Reshaping a nanobody against a Comamonas helix-turn-helix protein

The target, a Comamonas helix-turn-helix protein or one domain of it: MIETPFQKHSDTSRSAAEAIADVAHTFKAKVLDAIQKAGVHGMTDEECARQLLLDPNTQRPRRVKLVEEKLVVDSGQRRKTLGGRNAIVWVSAQFKGNA

The starting binder, a 119-residue nanobody: QVQLVESGGGLVQPGGSLRLSCAASGSTSNINIMGWYRQAPGEQRESVASMKKNGIAAYADSVKGRFTISRDNAKNTVALQMNSLKPEDTAVYYCHAEDKRGGYYSSYWGQGTQVTVSS

Modelled complex:
């Protein structure tokens, strides 16, 4: 009996997709944990990426997802980036009423 | 400008208790939130507890049920009662205050007080 190469490729692609999803969940959990630890002081995307040693293009999509999930919110505060631009200070949703 | 001075740190055995205190001085009329952060070597400084002027408190999950924050708005003081202390509570504890003026926020930090929980 001969299995088709297509089925083997499908299983490999599904396994690779599962590995990518596991890594994405790990980074999202790390971003949430760092923001939670920051309390009412909060974090900008630059601060969070620097704290976690993540590329901005890795950190920012996780923070966007956390905002969509209503776990992270705009604190109403702004802080300057190293480049001098104002950035949103993000807080865990439990601290929004504290700002 | 706000200055924060902490006190009450020390060495205590597991299961013991400590009470931290912090007094704010200077331009304190716009302080909205006071609280406590802690930092162990090599770790991110983390929020432990915070309290708004209106008395609403927030706690890190790791300290809920063991730590109690209290605040005296008239004296601009905040205290942290730490019960059932564990070795993982070992850190430098920092008083934190935040004011809000016309859409601007300022954070103020104390110098820190060491808490060591060890046999």
């Amino acid at each position: 009996m001969i299995e088709t190469p297509f089925q083997k490729h499908s299983d490999t692609s599904r396994s690779a997709a599962e590995a990518i999803a596991d890594v994405a969940h790990t980074f999202k959990a790390k971003v949430l944990d760092a923001i939670q630890k920051a309390g009412v002081h909060g974090m900008t995307d630059e601060e969070c990426a620097r704290q976690l040693l993540l590329d901005p293009n890795t950190q920012r999509p996780r923070r966007v997802k956390l905002v969509e999930e209503k776990l992270v919110v705009d604190s109403g505060q702004r802080r300057k980036t190293l480049g001098g631009r104002n950035a949103i200070v993000w807080v865990s949703a439990q601290f929004k009423g504290n700002a | 400008q706000v200055q924060l001075v902490e006190s009450g740190g020390g060495l205590v055995q597991p299961g013991g208790s400590l009470r931290l205190s912090c007094a704010a001085s200077g331009s304190t009329s716009n302080i909205n939130i006071m609280g406590w952060y802690r930092q162990a070597p090599g770790e991110q400084r983390e929020s432990v507890a915070s309290m708004k002027k209106n008395g609403i408190a927030a706690y890190a999950d790791s300290v809920k049920g063991r730590f109690t924050i209290s605040r005296d708005n008239a004296k601009n003081t905040v205290a942290l009662q730490m019960n059932s202390l564990k070795p993982e509570d070992t850190a430098v504890y920092y008083c934190h205050a935040e004011d809000k003026r016309g859409g601007y926020y300022s954070s103020y930090w104390g110098q820190g007080t060491q808490v060591t929980v060890s046999s």

The site combines a helix, the turn after it (Val40, His41), a loop carrying Gln77 and the target's C-terminal tail. The nanobody approaches side-on, with framework residues Tyr37, Gln44 and Ser47 hydrogen bonding to the backbone of the helix and turn. Its CDR1 and CDR2 loops reach the tail, while CDR3 meets His41 and Gln77. Numbering runs sequentially along each chain, with no antibody scheme.

Every structure and binding outcome here is a computer prediction, not a measurement. Each variant is compared with the baseline, the best design up to that point.

1. Binding-wise, the I33R and Y105F variant is predicted to be severely impaired. In the baseline, CDR1's Ile33 rests against target Val40 and Asn98, and CDR3's Tyr105 against Gln77 and Ala99. The variant has no reliable docked position. A long, charged arginine may suit Val40 poorly, but the loss of the tyrosine hydroxyl could also contribute.

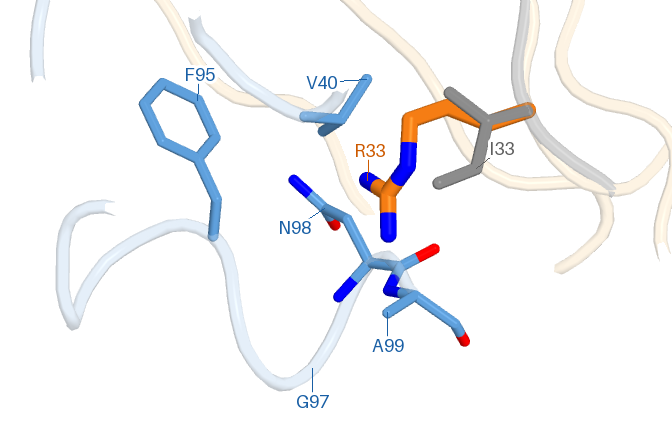
I33R overlaid on the baseline pose near Val40 and Asn98, with the old side chain gray, the new one orange and target residues blue. Only one of the repeated predictions is pictured each time, with dashes for its possible hydrogen bonds; a bond that most other predictions lack is treated as absent in the text.

2. Relative to the baseline, S107Y probably binds far worse. Ser107, in CDR3, hydrogen bonds to target His41, and with tyrosine there the complex becomes uncertain. Both residues carry a hydroxyl, but tyrosine holds it much farther out, plausibly overshooting the histidine.

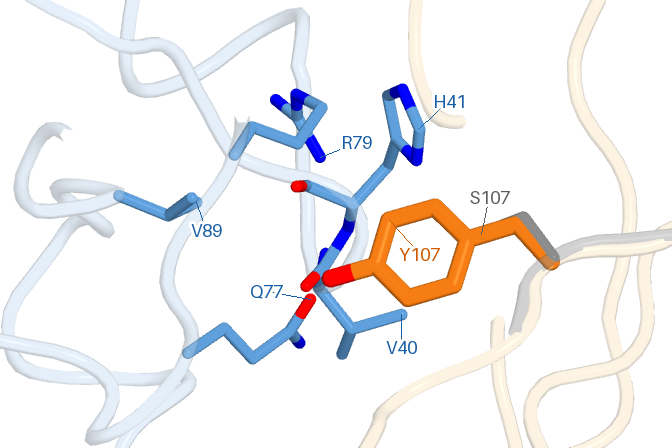
S107Y overlaid on the baseline pose, with target Val40, His41 and Gln77.

3. If K52D and H96V are engineered into this binder, the target is expected to find it a much looser partner. CDR2's Lys52 hydrogen bonds to the backbone of target Gly97 and lies along Asn98, while CDR3's His96 only grazes Val40 and His41. No convincing pose remains. Aspartate lacks lysine's reach and cannot donate that bond, though the two mutations' effects are inseparable here.

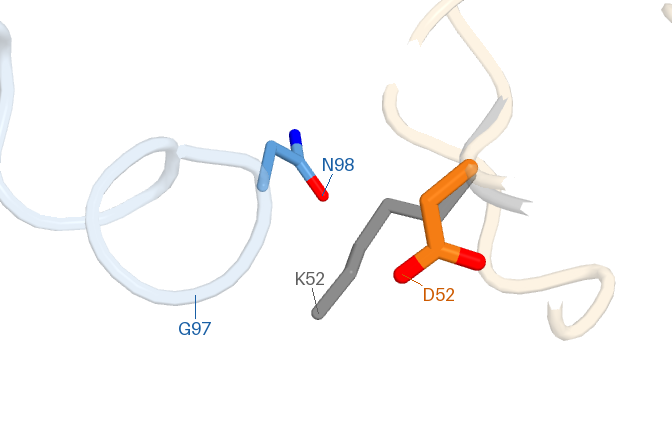
K52D overlaid on the baseline pose beside target Gly97 and Asn98.

4. The N32D variant is predicted to lose much of its affinity. Asn32, in CDR1, merely brushes target Asn98 and Ala99, yet the variant fails to settle on the target. Such light contact does not explain the drop. One possibility is repulsion between aspartate and the carboxylate ending the modelled target chain.

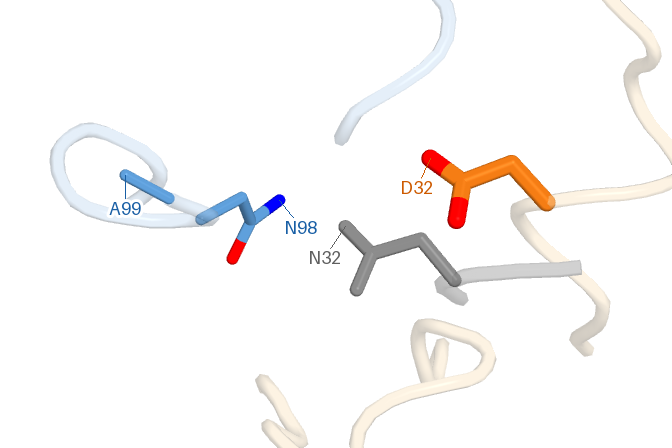
N32D with target Asn98 and Ala99.

5. For binding, K52Q comes out heavily impaired in the prediction. This time binder Lys52 changes alone, and that is enough to leave the docking uncertain. Glutamine can donate hydrogen bonds, so the contact with target Gly97 and Asn98 seems to need lysine's length, its positive charge or both.

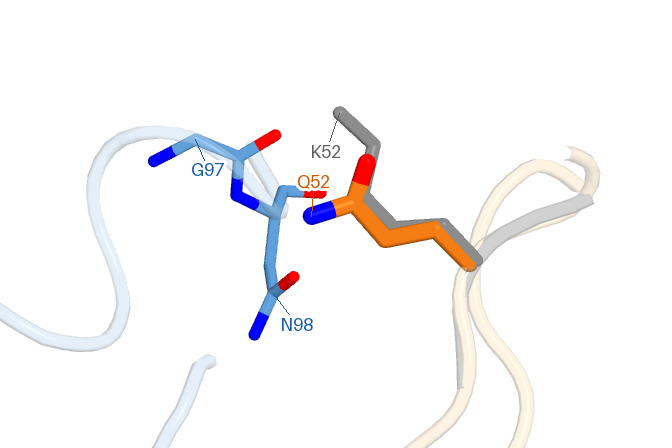
K52Q overlaid on the baseline pose next to target Gly97 and Asn98.

6. Against the baseline, K52Q with Y105L probably binds much more weakly. Leucine replaces the ring that lies on target Gln77 and Ala99, and no dependable pose emerges. K52Q does this by itself, so we learn only that Y105L does not rescue it.

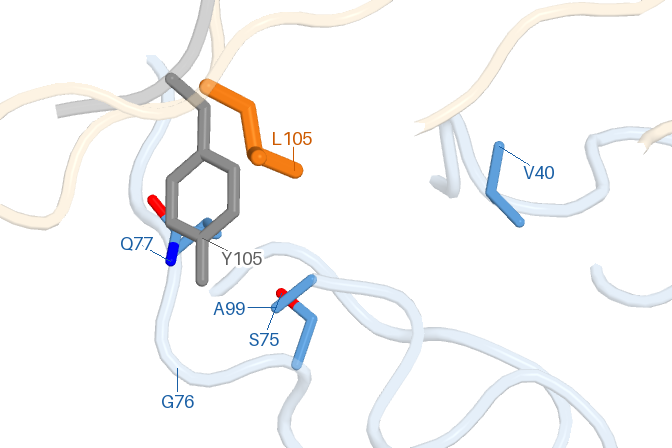
Y105L with target Gly76, Gln77 and Ala99.

7. With K52N and S107D built in, the binder is predicted to be a far looser partner. The mutations replace the residues that hydrogen bond to target Gly97 and His41, and the binder can no longer be placed with confidence. Asparagine is even shorter than glutamine, but either mutation could be responsible.

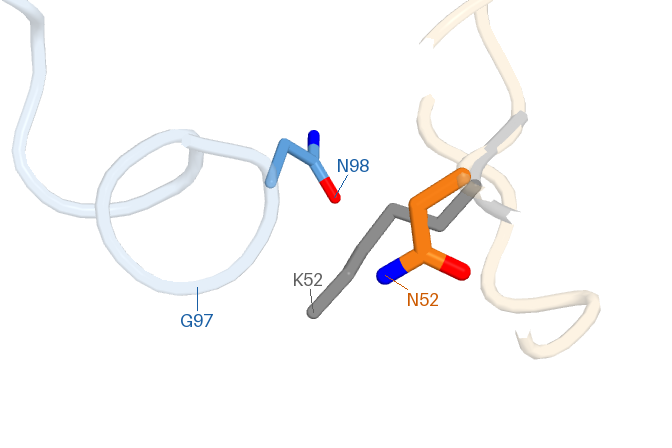
K52N overlaid on the baseline pose near target Gly97 and Asn98.

8. The S107D variant is expected to lose affinity sharply. Even with binder Lys52 intact, aspartate at 107 leaves no trustworthy pose. It can pair with histidine in principle, but its extra size and charge apparently fit poorly where serine meets target His41.

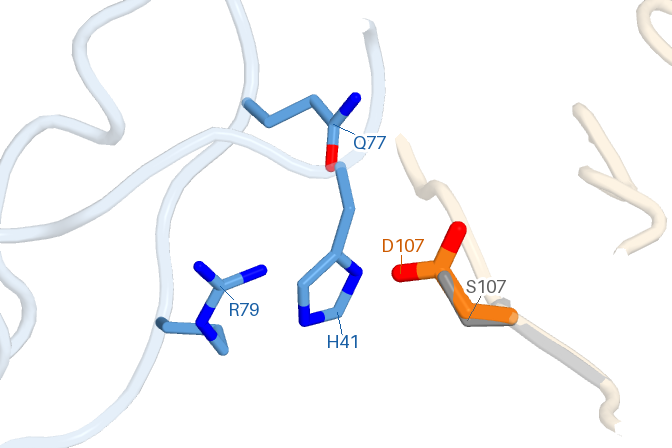
S107D overlaid on the baseline pose, with target His41, Gln77 and Arg79.

9. Binding-wise, the I56P and E98Y variant is predicted to be improved. In CDR3, Glu98 hydrogen bonds to target Gln77; Tyr98 also does so, and adds packing against Gln77 and Val40. CDR2 position 56 makes no lasting contact with either side chain. Covering the nonpolar valine is the likelier source of the gain, although proline could influence loop shape. Both mutations enter the baseline.

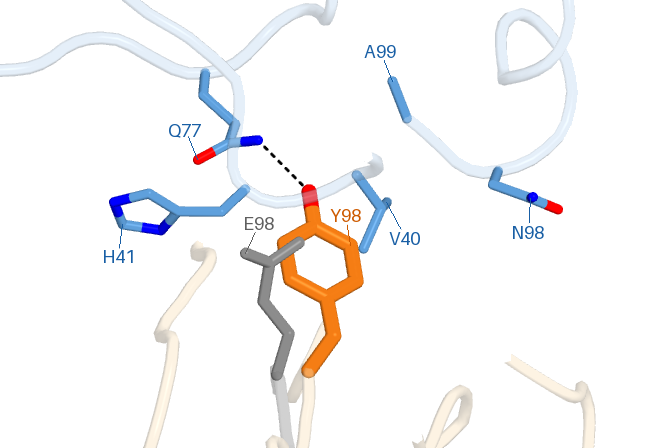
E98Y with target Val40, His41 and Gln77.

10. Relative to this new baseline, S50G with K52Y probably binds far worse. In CDR2, Ser50 just skims target Phe95, and Lys52 now both hydrogen bonds to Asn98 and packs against it. The variant's placement is unreliable. A neutral ring is probably a poor stand-in for lysine, and glycine may also loosen the strand.

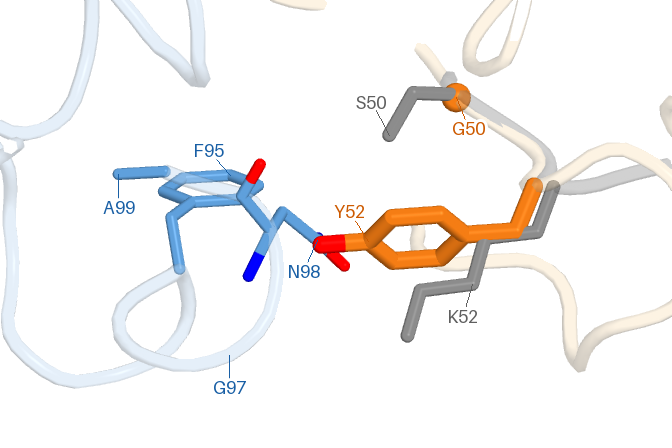
K52Y and S50G overlaid on the baseline pose, with target Phe95, Gly97 and Asn98.

11. If P56I and A58Y go into the binder, the target is predicted to find it a tighter partner. Restored Ile56 still makes no consistent contact. Ala58 has none in this baseline either, whereas Tyr58 reaches from CDR2 to pack on target Gln94 and Phe95 and hydrogen bond to Gln36. Binder Tyr98 also picks up target Ala99. The new ring at 58 is the natural explanation, though it is not tested alone. Both mutations carry forward.

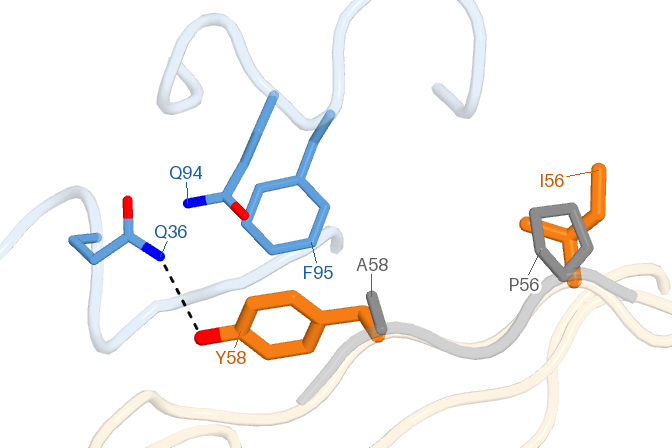
A58Y and P56I with target Gln36, Gln94 and Phe95.

12. The S107G variant is expected to lose affinity. Glycine has no side chain to bond with target His41, and the position stops making regular contact. The penalty suggests that serine contributes more than a small size.

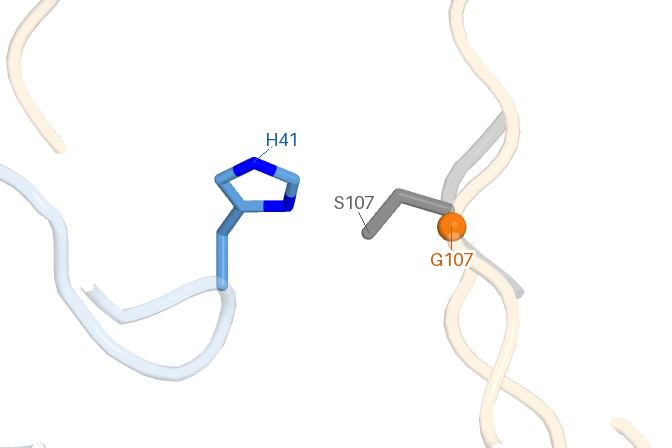
S107G beside target His41.

13. In predicted binding, S107T is impaired. Threonine keeps a hydroxyl, yet only grazes target His41, and binder Tyr98 loses its hydrogen bond to Gln77. The added methyl group may keep the hydroxyl from lining up as serine's does.

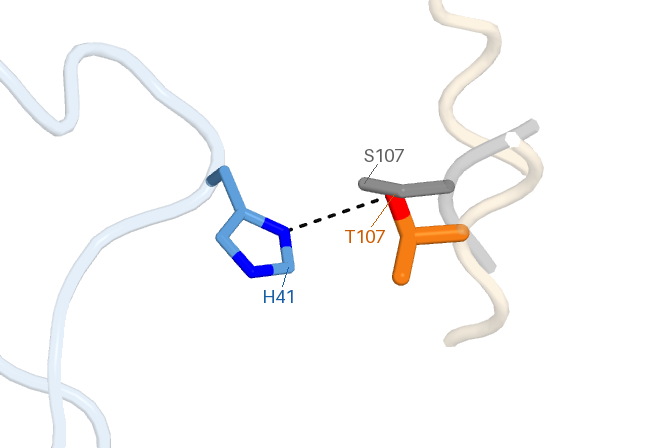
S107T beside target His41.

14. Compared with the baseline, K52I plus Y58L probably binds much worse. Isoleucine cannot hydrogen bond to target Asn98, and leucine gives up the ring and hydroxyl that meet Gln94, Phe95 and Gln36. No well-defined complex results. Since position 52 changes too, leucine at 58 cannot be judged separately.

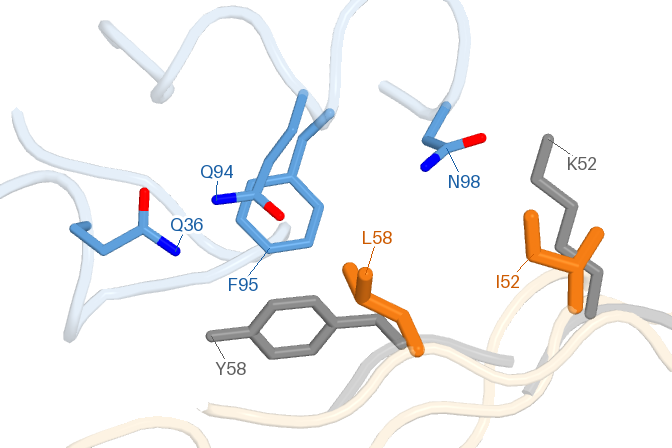
Y58L and K52I overlaid on the baseline pose, with target Gln36, Gln94, Phe95 and Asn98.

15. If Y98L is engineered in, the target is expected to find the binder a tighter partner. Tyr98 touches target Val40, Gln77 and Ala99 and hydrogen bonds to Gln77, while Leu98 keeps only the Val40 packing. The lost contacts cannot explain the gain, but a compact nonpolar side chain may simply fit the valine better. Leu98 joins the baseline.

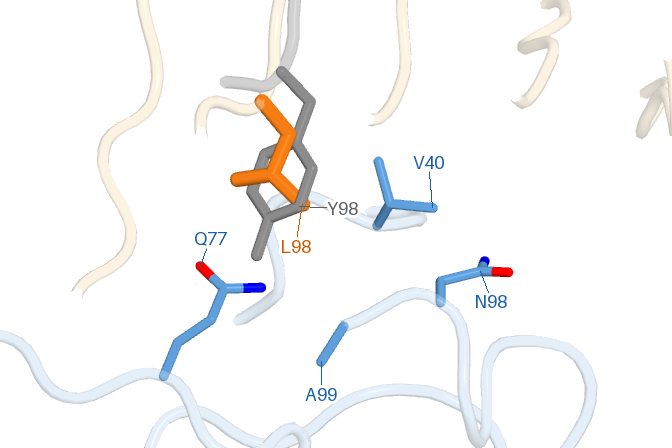
Y98L with target Val40, Gln77, Asn98 and Ala99.

16. The I33N variant is predicted to keep roughly the baseline's affinity. Asn33 still packs on target Val40 but gives up isoleucine's contact with Asn98. Meanwhile, binder Tyr58 regains its hydrogen bond to Gln36, which is missing from the Leu98 baseline, perhaps offsetting the loss. With no clear gain, Ile33 stays.

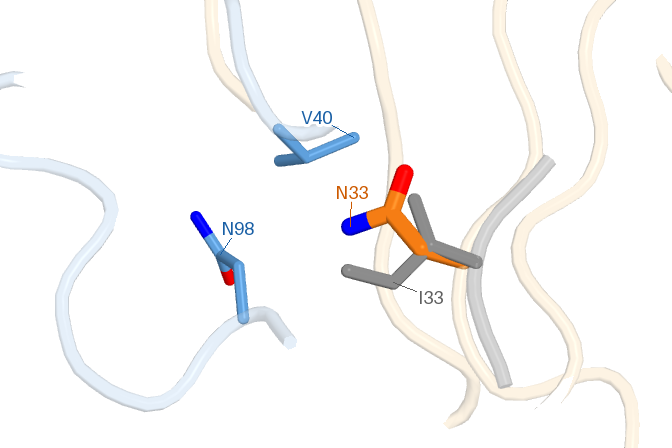
I33N with target Val40 and Asn98.

17. Binding-wise, the S50V and K52T variant is predicted to be badly impaired. Binder Ser50 lightly touches target Val40 in this baseline, and Lys52 holds Asn98. The variant finds no convincing position. Threonine is probably too short to do lysine's job, and valine's separate effect is unknown.

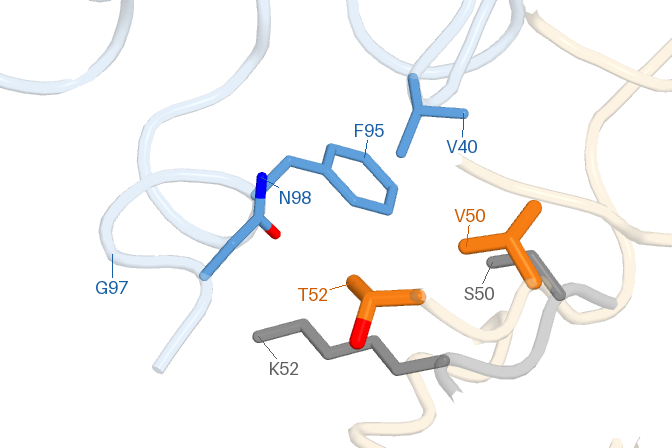
K52T and S50V overlaid on the baseline pose, with target Val40, Gly97 and Asn98.

The best design is variant 15, which differs from the start by A58Y and E98L. It has a confidently modelled interface and is predicted to bind far better than the starting nanobody.

Its sequence: QVQLVESGGGLVQPGGSLRLSCAASGSTSNINIMGWYRQAPGEQRESVASMKKNGIAYYADSVKGRFTISRDNAKNTVALQMNSLKPEDTAVYYCHALDKRGGYYSSYWGQGTQVTVSS

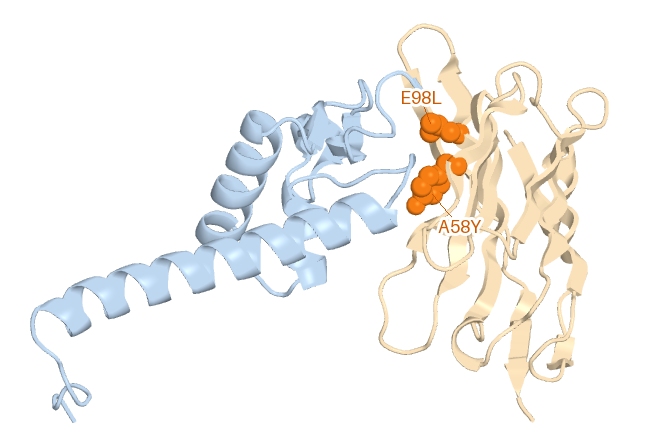
The final complex, with the target pale blue, the binder pale orange and side chains that differ from the start as orange spheres.

So what does this target want? The predictions favor nonpolar packing at two places: leucine at binder position 98 against target Val40, and tyrosine at 58 against Gln94 and Phe95. The hydrogen bond from position 98 to Gln77 appears dispensable.

They also favor keeping specific polar residues. Binder Lys52 and Asn32 both hydrogen bond to target Asn98 in the final model, and Ser107 does the same with His41. Position 33 accepts isoleucine or asparagine against Val40. Tyr105 lies across the Gln77 loop and Ala99, though it never changes alone. Beneath these contacts, the unmutated framework residues Tyr37, Gln44, Glu46, Ser47 and Trp109 hold the helix and turn.

The predictions argue against aspartate at 32, against making 107 larger, smaller or charged, and against replacing Lys52, since every variant without it is computed to bind far worse.